# Side-chain changes in a minibinder against a nuclear transport factor 2 family protein

The target is a nuclear transport factor 2 family protein from Actinomycetes, possibly one domain of it. Its binding site combines largely hydrophobic strands with helices and loops bearing charged side chains.

Target sequence: MVIGSATDVAARFACADVVRASFQLIDDGHAAQAAGLYTVDGTLTLSDATKQVGDVTLRGADLHGAMLEREAAARTTVHVLTPSAFRLTGPDVAESDCHLQLYVLGDDRSASPRPRALSQVRDVLARGADGAWRISARRITILAGSR

Starting minibinder, 89 residues: MSDEEIEALAEEFAAAARAAFEEYREERSDDPYPRLIDVMGRNVLAHRLELLRERNAAGENVGEITPEEFVEEFLEDMDDAVEMADFMY

Co-folded model of the target and the binder:
């Protein structure tokens, strides 16, 4: 890994904050706000390596609508992310690769928690004219799941 | 099948699957994720139609597949896709 100029370091921190915030906002009940961390035509793709179903992709208005639905749902989650491998691929483009454990919390909080899924998260981020980094494409690949 | 024949079959299967999907949606009318279900329906159907075309191109006898069999596989994939929704966000 090569750590570049002060500008490159700032971009890496900003992208890391976007990746973290995008899941933390969902868990905090602000999924609609998390949708704002995507570019206007940004995508969220779900792929399942354990099944033969095709990918499901939400884009733009469908993504925002689905996040509104998630925000209204009575569902409590915790997304636990590993540190990301970040790579700047251009002055305004970055990639992030990390793993994710998803926990879905039920009514019985005394039970030992176990992850609902282990996934890979791959993000492409773009810096807009306003200087803000946003997710232009996210792929979550389910590597293993529990019932 | 020829290109014309496979596209005619795909159109027939798509129509049957869309009809079945409307019933699927009605059965899940109290689901909290109607937008996601609609997106999944479109994605799953497109995927199943592409698989049909790929099997034909590989020389498999897709002409023996009935609309009812196609719809059954489509609905099974829908159940799997809805289960995946837990991981979408």

The binder's second helix and the preceding loop lie along target V56, L58, D62 and E69. Its third helix and tail reach target V53, L46, I142 and M67, among the basic K51, R70, R75 and R116.

All structures and effects on binding here are computational predictions, not measurements. Each variant changes the running best, which is initially the starting binder.

## E to L at position 7, E to D at position 83

Binder E7 has no steady target contact, while E83 forms a salt bridge with target K51. Predicted binding is about the same, so neither change is kept. Neither new residue holds a steady contact, which suggests that this bridge is dispensable.

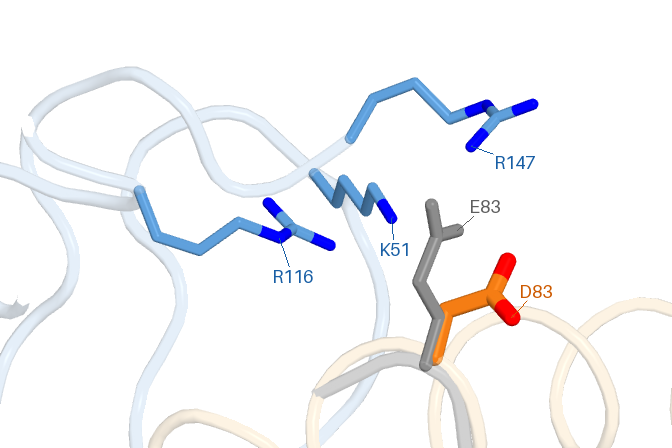
E to D at position 83, with the old side chain gray, the new one orange and target K51, R116 and R147 blue. Each close-up shows one of several predicted models, with close polar atoms joined by dashes; only those that persist from model to model count as bonds in the text.

## R to L at position 35, H to G at 47, F to L at 87

Binder R35 bridges to target D62, H47 hydrogen-bonds to the backbone of target Q52 and G54, and F87 rests against target R116, A117 and I142. The predicted effect is neutral, and the start stays. The bridge, the contacts of position 47 and the A117 contact disappear, so they may matter little, or the changes may offset one another.

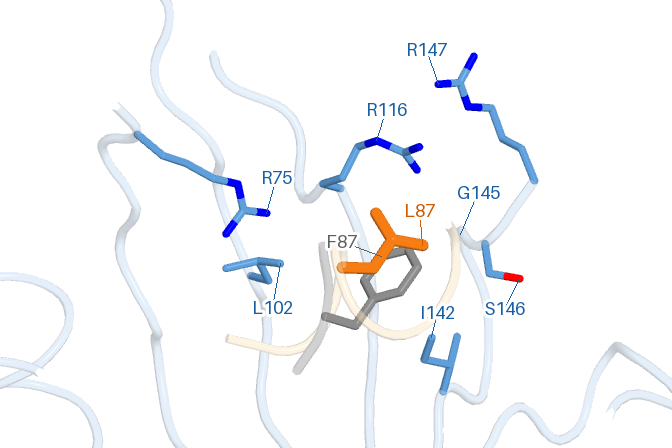
F to L at position 87, near target L102, R116 and I142.

## P to R at position 32, D to T at position 86

Binder P32 grazes target E69 and A73, and D86 forms salt bridges with target R75 and R116. The modelled interaction holds level, and the pair is set aside. R32 remains peripheral. T86 gives up the bridges but keeps a backbone hydrogen bond to R75, which needs no charged side chain.

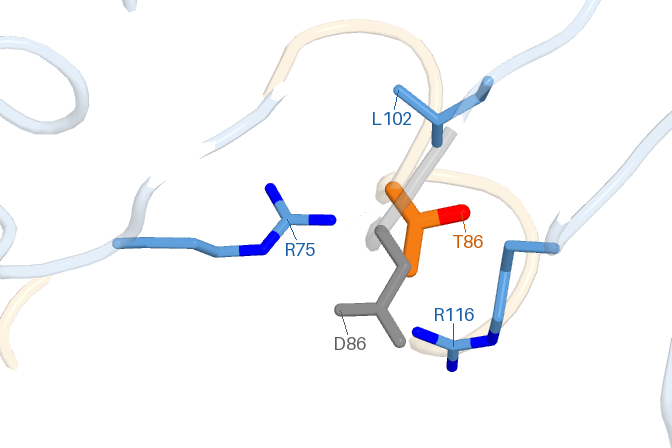
D to T at position 86, with target R75, L102 and R116.

## D to E at position 80, Y to R at position 89

Binder D80 touches target K51 and V53, while Y89 lies against target A66, M67 and R70. Predicted binding hardly moves, leaving the start in place. E80 keeps the same partners, and R89 trades the ring's contacts for a backbone hydrogen bond to R70. The contacts do not show why that trade is tolerated.

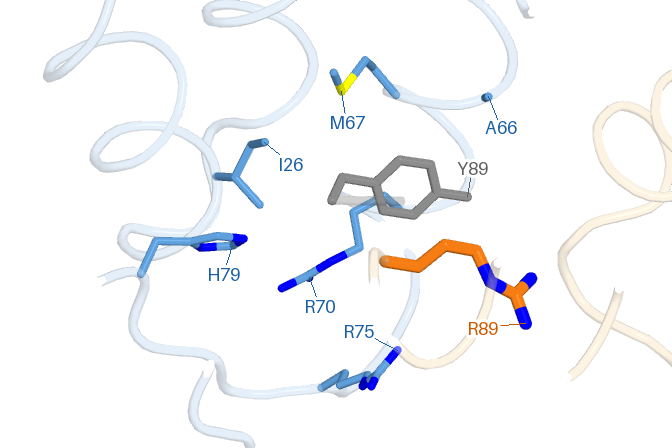
Y to R at position 89, among target A66, M67, R70 and R75.

## F to L at position 87

Binder F87, late in the third helix, meets target R116, A117 and I142. Alone, this change has a neutral predicted effect and is not kept. Leucine reaches the same residues plus target L102, so an aromatic ring seems unnecessary.

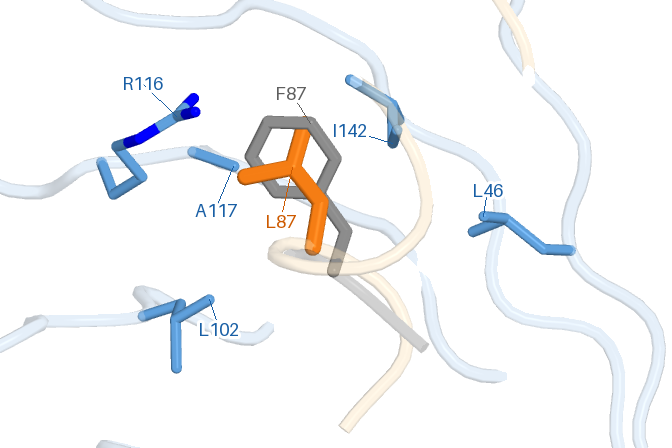
F to L at position 87, beside target L102, R116, A117 and I142.

## M to I at position 40

Binder M40, in the second helix, sits against target V56. The change is predicted to improve binding, and I40 enters the running best. Its partner is still V56. Branched and less flexible than methionine, isoleucine may fit this strand residue while losing less freedom of motion.

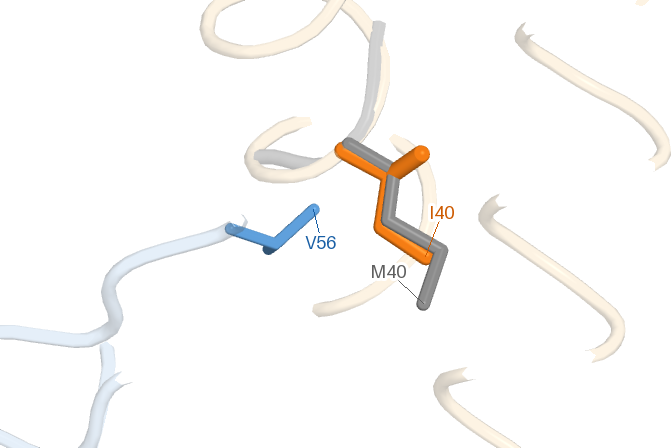
M to I at position 40, opposite target V56.

## R to M at position 35, A to R at position 81

Binder R35 pairs with target D62, and A81 only brushes target V53 and V56. Predicted binding is weaker, so both changes are dropped. M35 loses the salt bridge, while R81 contacts those valines and hydrogen-bonds to the backbone of target V53 and G54. A bulky charge beside nonpolar residues could be costly, but neither change is tested alone.

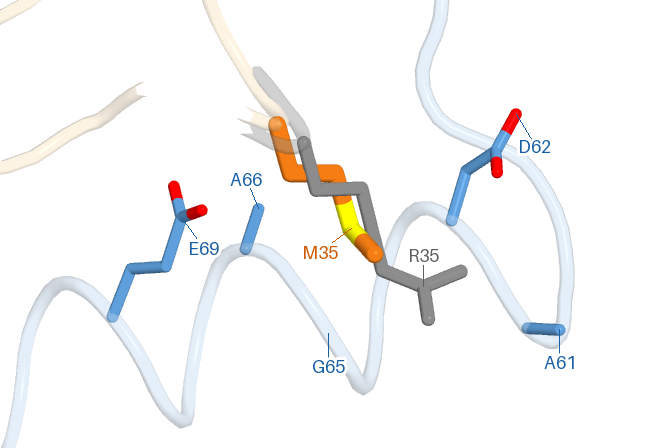
R to M at position 35, with target D62, G65 and E69.

## I to V at position 40, D to N at position 86

Binder I40 touches target V56, and D86 bridges to target R75 and R116. The modelled interaction is essentially unchanged, and the running best stands. V40 still meets V56, and N86 keeps only the backbone bond to R75. Again, the charge at 86 looks optional.

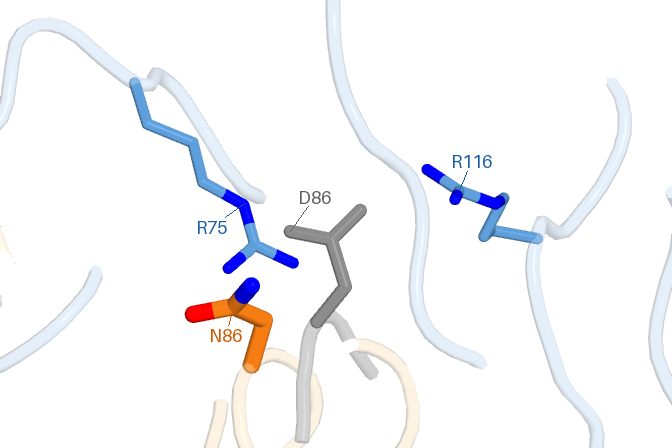
D to N at position 86, near target R75 and R116.

## F to L at position 87, with I40 in place

In the running best, F87 contacts target L102, R116, A117 and I142. The predicted effect is neutral, so phenylalanine stays. L87 lacks the L102 contact. Next door, binder M88 leaves target L58 for I140 and gains a backbone hydrogen bond to target H79, apparently an even exchange.

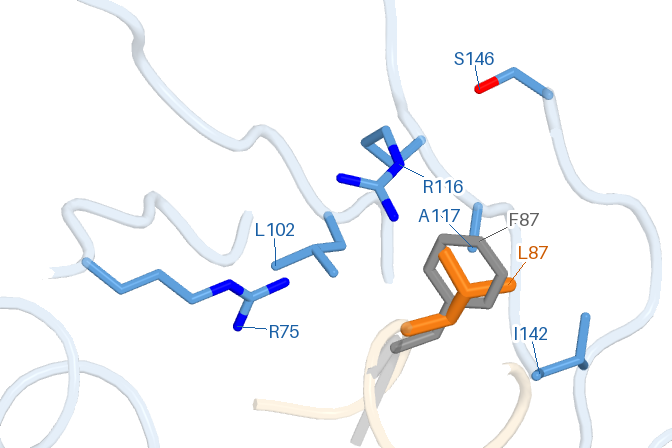
F to L at position 87, with target L102, R116, A117 and I142.

## N to Y at position 43, E to D at position 83

Binder N43 touches target V56 and hydrogen-bonds to the backbone of target T57, while E83 pairs with target K51. Predicted binding is similar, and neither change is retained. Y43 keeps that bond and adds packing against T57, and D83 turns to target R116 and R147. Losses elsewhere, including binder D80's bridge to K51, may cancel any gain.

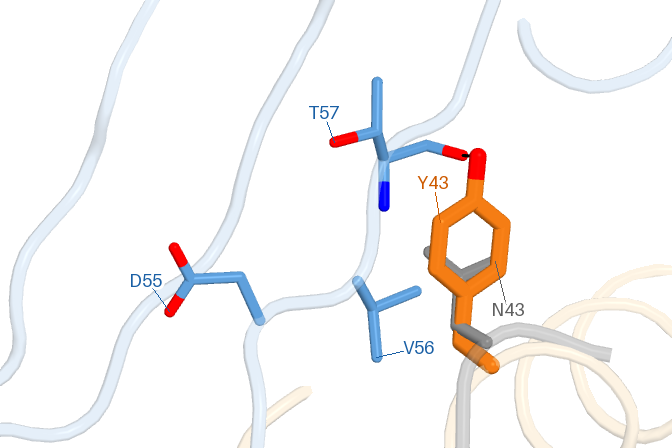
N to Y at position 43, along target D55, V56 and T57.

## N to L at position 43, D to P at 80, Y to K at 89

Binder N43 bonds to the target T57 backbone, D80 bridges to target K51, and Y89 contacts target I26, M67 and R70. Together the changes are predicted to impair binding and are discarded. L43 loses the hydrogen bond, P80 loses the bridge, and K89 contacts only R70. Proline may also distort the third helix, though the causes cannot be separated.

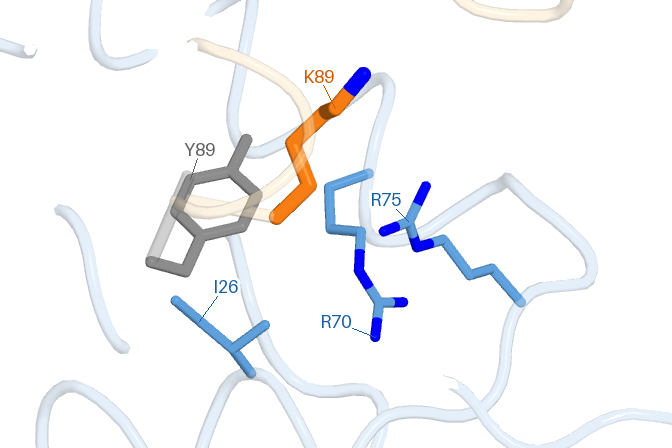
Y to K at position 89, with the old binder overlaid on the new pose near target I26, R70 and R75.

## N to F at position 43, F to L at position 87

Binder N43 meets target V56 and T57, and F87 meets target L102, R116, A117 and I142. The modelled interaction gets stronger, and both changes carry forward. F43 lies over V56 and T57 without the hydrogen bond, L87 releases L102, and binder M88 again engages target H79 and I140. Since L87 alone is neutral in this background, the gain probably needs F43, whose ring may cover the strand better. Tyrosine gave no gain there, but it came with a different second change.

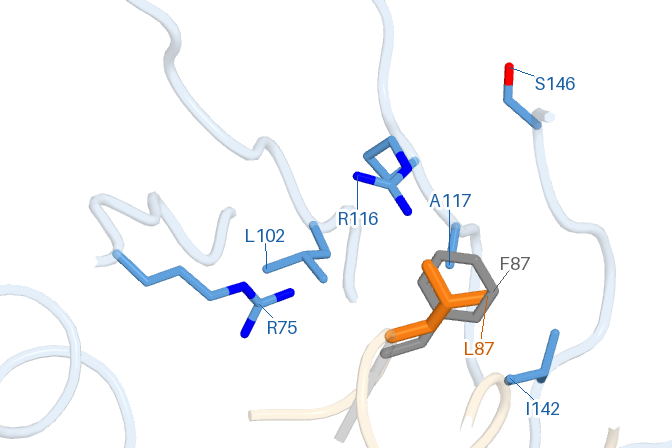
F to L at position 87, facing target R116, A117 and I142.

## Y to R at position 33

Binder Y33, in the loop before the second helix, leans on target E69, R70 and A73. The predicted effect is positive, and R33 joins the running best. It contacts only E69. No salt bridge is seen, but a positive charge near this glutamate is a plausible advantage.

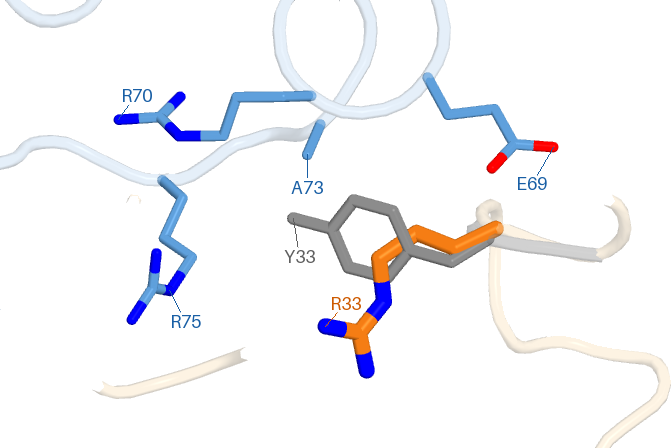
Y to R at position 33, beside target E69, R70 and A73.

## P to N at position 32

Binder P32 makes only glancing contact with target E69. Predicted binding stays level, and proline remains. Asparagine is just as marginal, probably because this position lies at the rim of the interface.

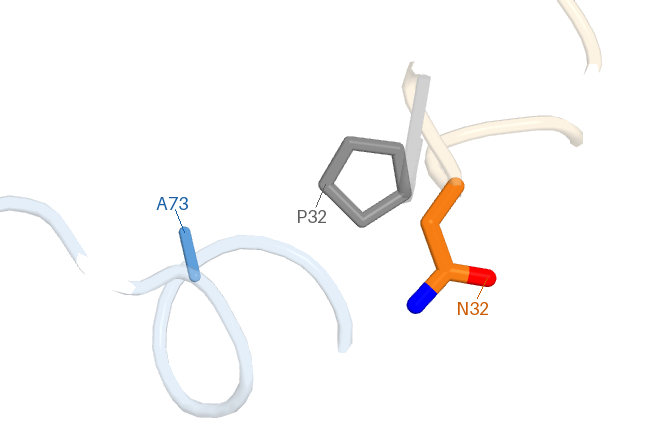
P to N at position 32, near target A73.

## D to E at position 86, L to F at position 87

Binder D86 has a backbone hydrogen bond to target R75, and L87 touches target R116, A117 and I142. The modelled interaction gets weaker, so the running best is unchanged. E86 keeps its bond and F87 regains target L102, but binder M88 loses its backbone bond to target H79. That loss may contribute, although gaining the bond earlier brought no net benefit. Neither change can be singled out.

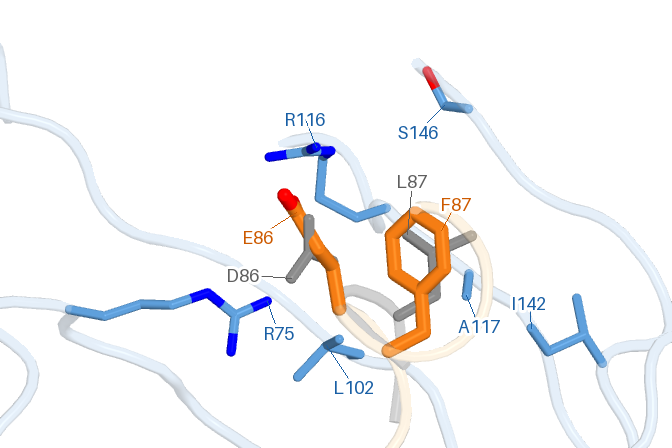
D to E at position 86 and L to F at 87, with target R75, L102, R116 and I142.

## R to V at position 35, M to A at 88, Y to F at 89

Binder R35 bridges to target D62, M88 touches target L46, I140 and I142, and Y89 touches target M67 and R70. Predicted binding is stronger, and all three changes are kept. V35 sits against target D62, G65 and E69 without the bridge. A88 retains I140 and the H79 backbone bond, while F89 adds target L44 and L58. A smaller residue at 88 may let a less polar ring settle against these leucines, but the credit belongs to the set.

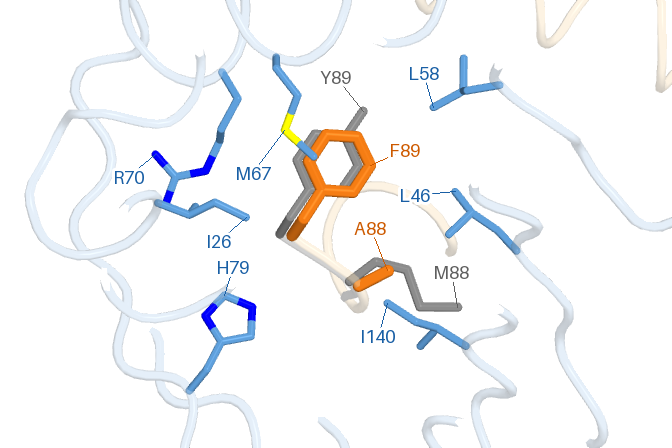
M to A at position 88 and Y to F at 89, among target L58, M67, H79 and I140.

## R to L at position 33

Binder R33 lies against target E69. The predicted effect is negative, and arginine stays. Leucine still touches E69, while binder F89 exchanges target M67 for A66. With both tyrosine and leucine ranking below arginine, charge is the likely distinction.

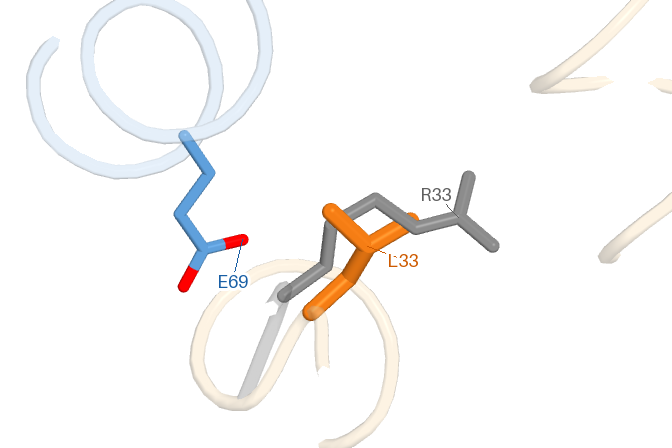
R to L at position 33, next to target E69.

## V to T at position 35

Binder V35 contacts target D62, G65 and E69. Predicted binding is much the same, so valine is retained. Threonine, similar in shape, replaces packing against E69 with an added hydrogen bond. That bond may only repay the cost of taking its hydroxyl out of water.

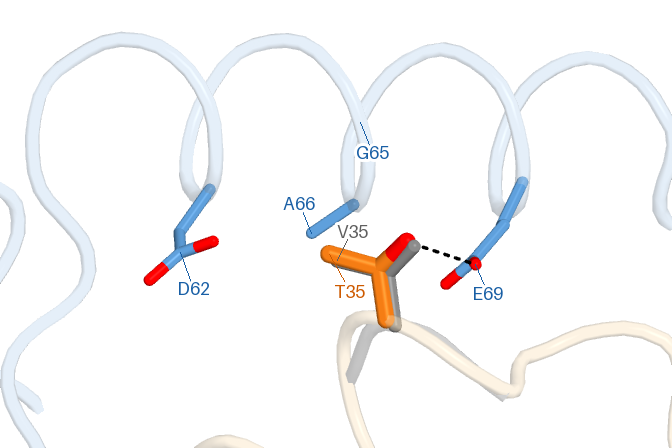
V to T at position 35, with target D62, G65 and E69.

## R to L at position 33, D to E at position 77

Binder R33 touches target E69, and D77 touches target V53. This variant is predicted to impair binding and is not adopted. Both contacts persist, and E77 adds a hydrogen bond to the target G54 backbone, while binder H47 loses its bond to target Q52. L33 is unfavorable alone, and E77 evidently does not make up for it.

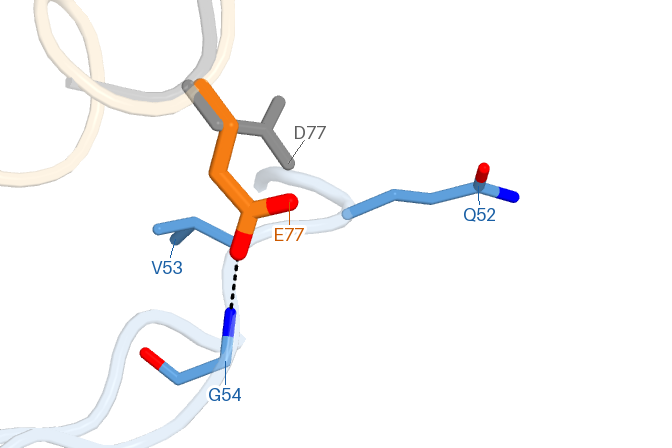
D to E at position 77, beside target Q52, V53 and G54.

## The overall best and what the target wants

The overall best carries R33, V35, I40, F43, L87, A88 and F89, and its predicted binding is far stronger than the start's, with a confidently modelled interface.

Final sequence: MSDEEIEALAEEFAAAARAAFEEYREERSDDPRPVLIDVIGRFVLAHRLELLRERNAAGENVGEITPEEFVEEFLEDMDDAVEMADLAF

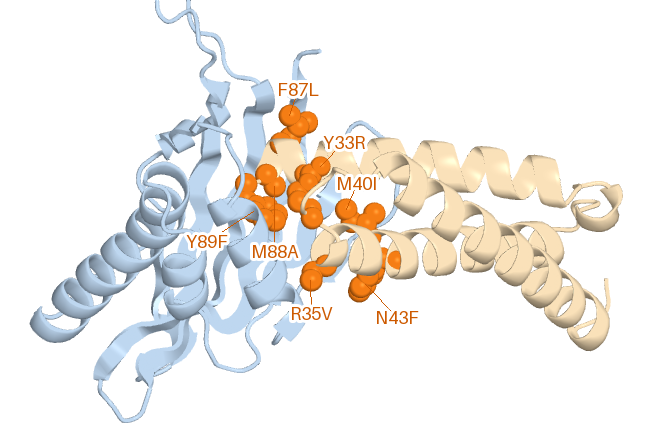
The final complex, with the target pale blue, the binder pale orange and side chains that differ from the start as orange spheres.

The predictions favor nonpolar coverage of the target's strands and a positive charge near its E69. The clearest evidence, from single changes, supports isoleucine at binder position 40 against target V56 and arginine at 33 beside E69. In combinations, they favor phenylalanine at 43 over target V56 and T57 with leucine at 87 near target I142. They also favor a set comprising compact valine at 35, small alanine at 88 and phenylalanine at 89, whose ring meets target L44, L58 and M67.

Binder positions 35, 36, 86, 88 and 89 make backbone hydrogen bonds in the final model, whereas salt bridges from 35, 83 and 86 appear expendable, and position 32 is tolerant. The predictions argue against leucine at 33. More tentatively, because these changes come in groups, they discourage methionine at 35 with arginine at 81, glutamate at 86 with phenylalanine at 87, and a helix proline at 80 alongside leucine at 43 and lysine at 89.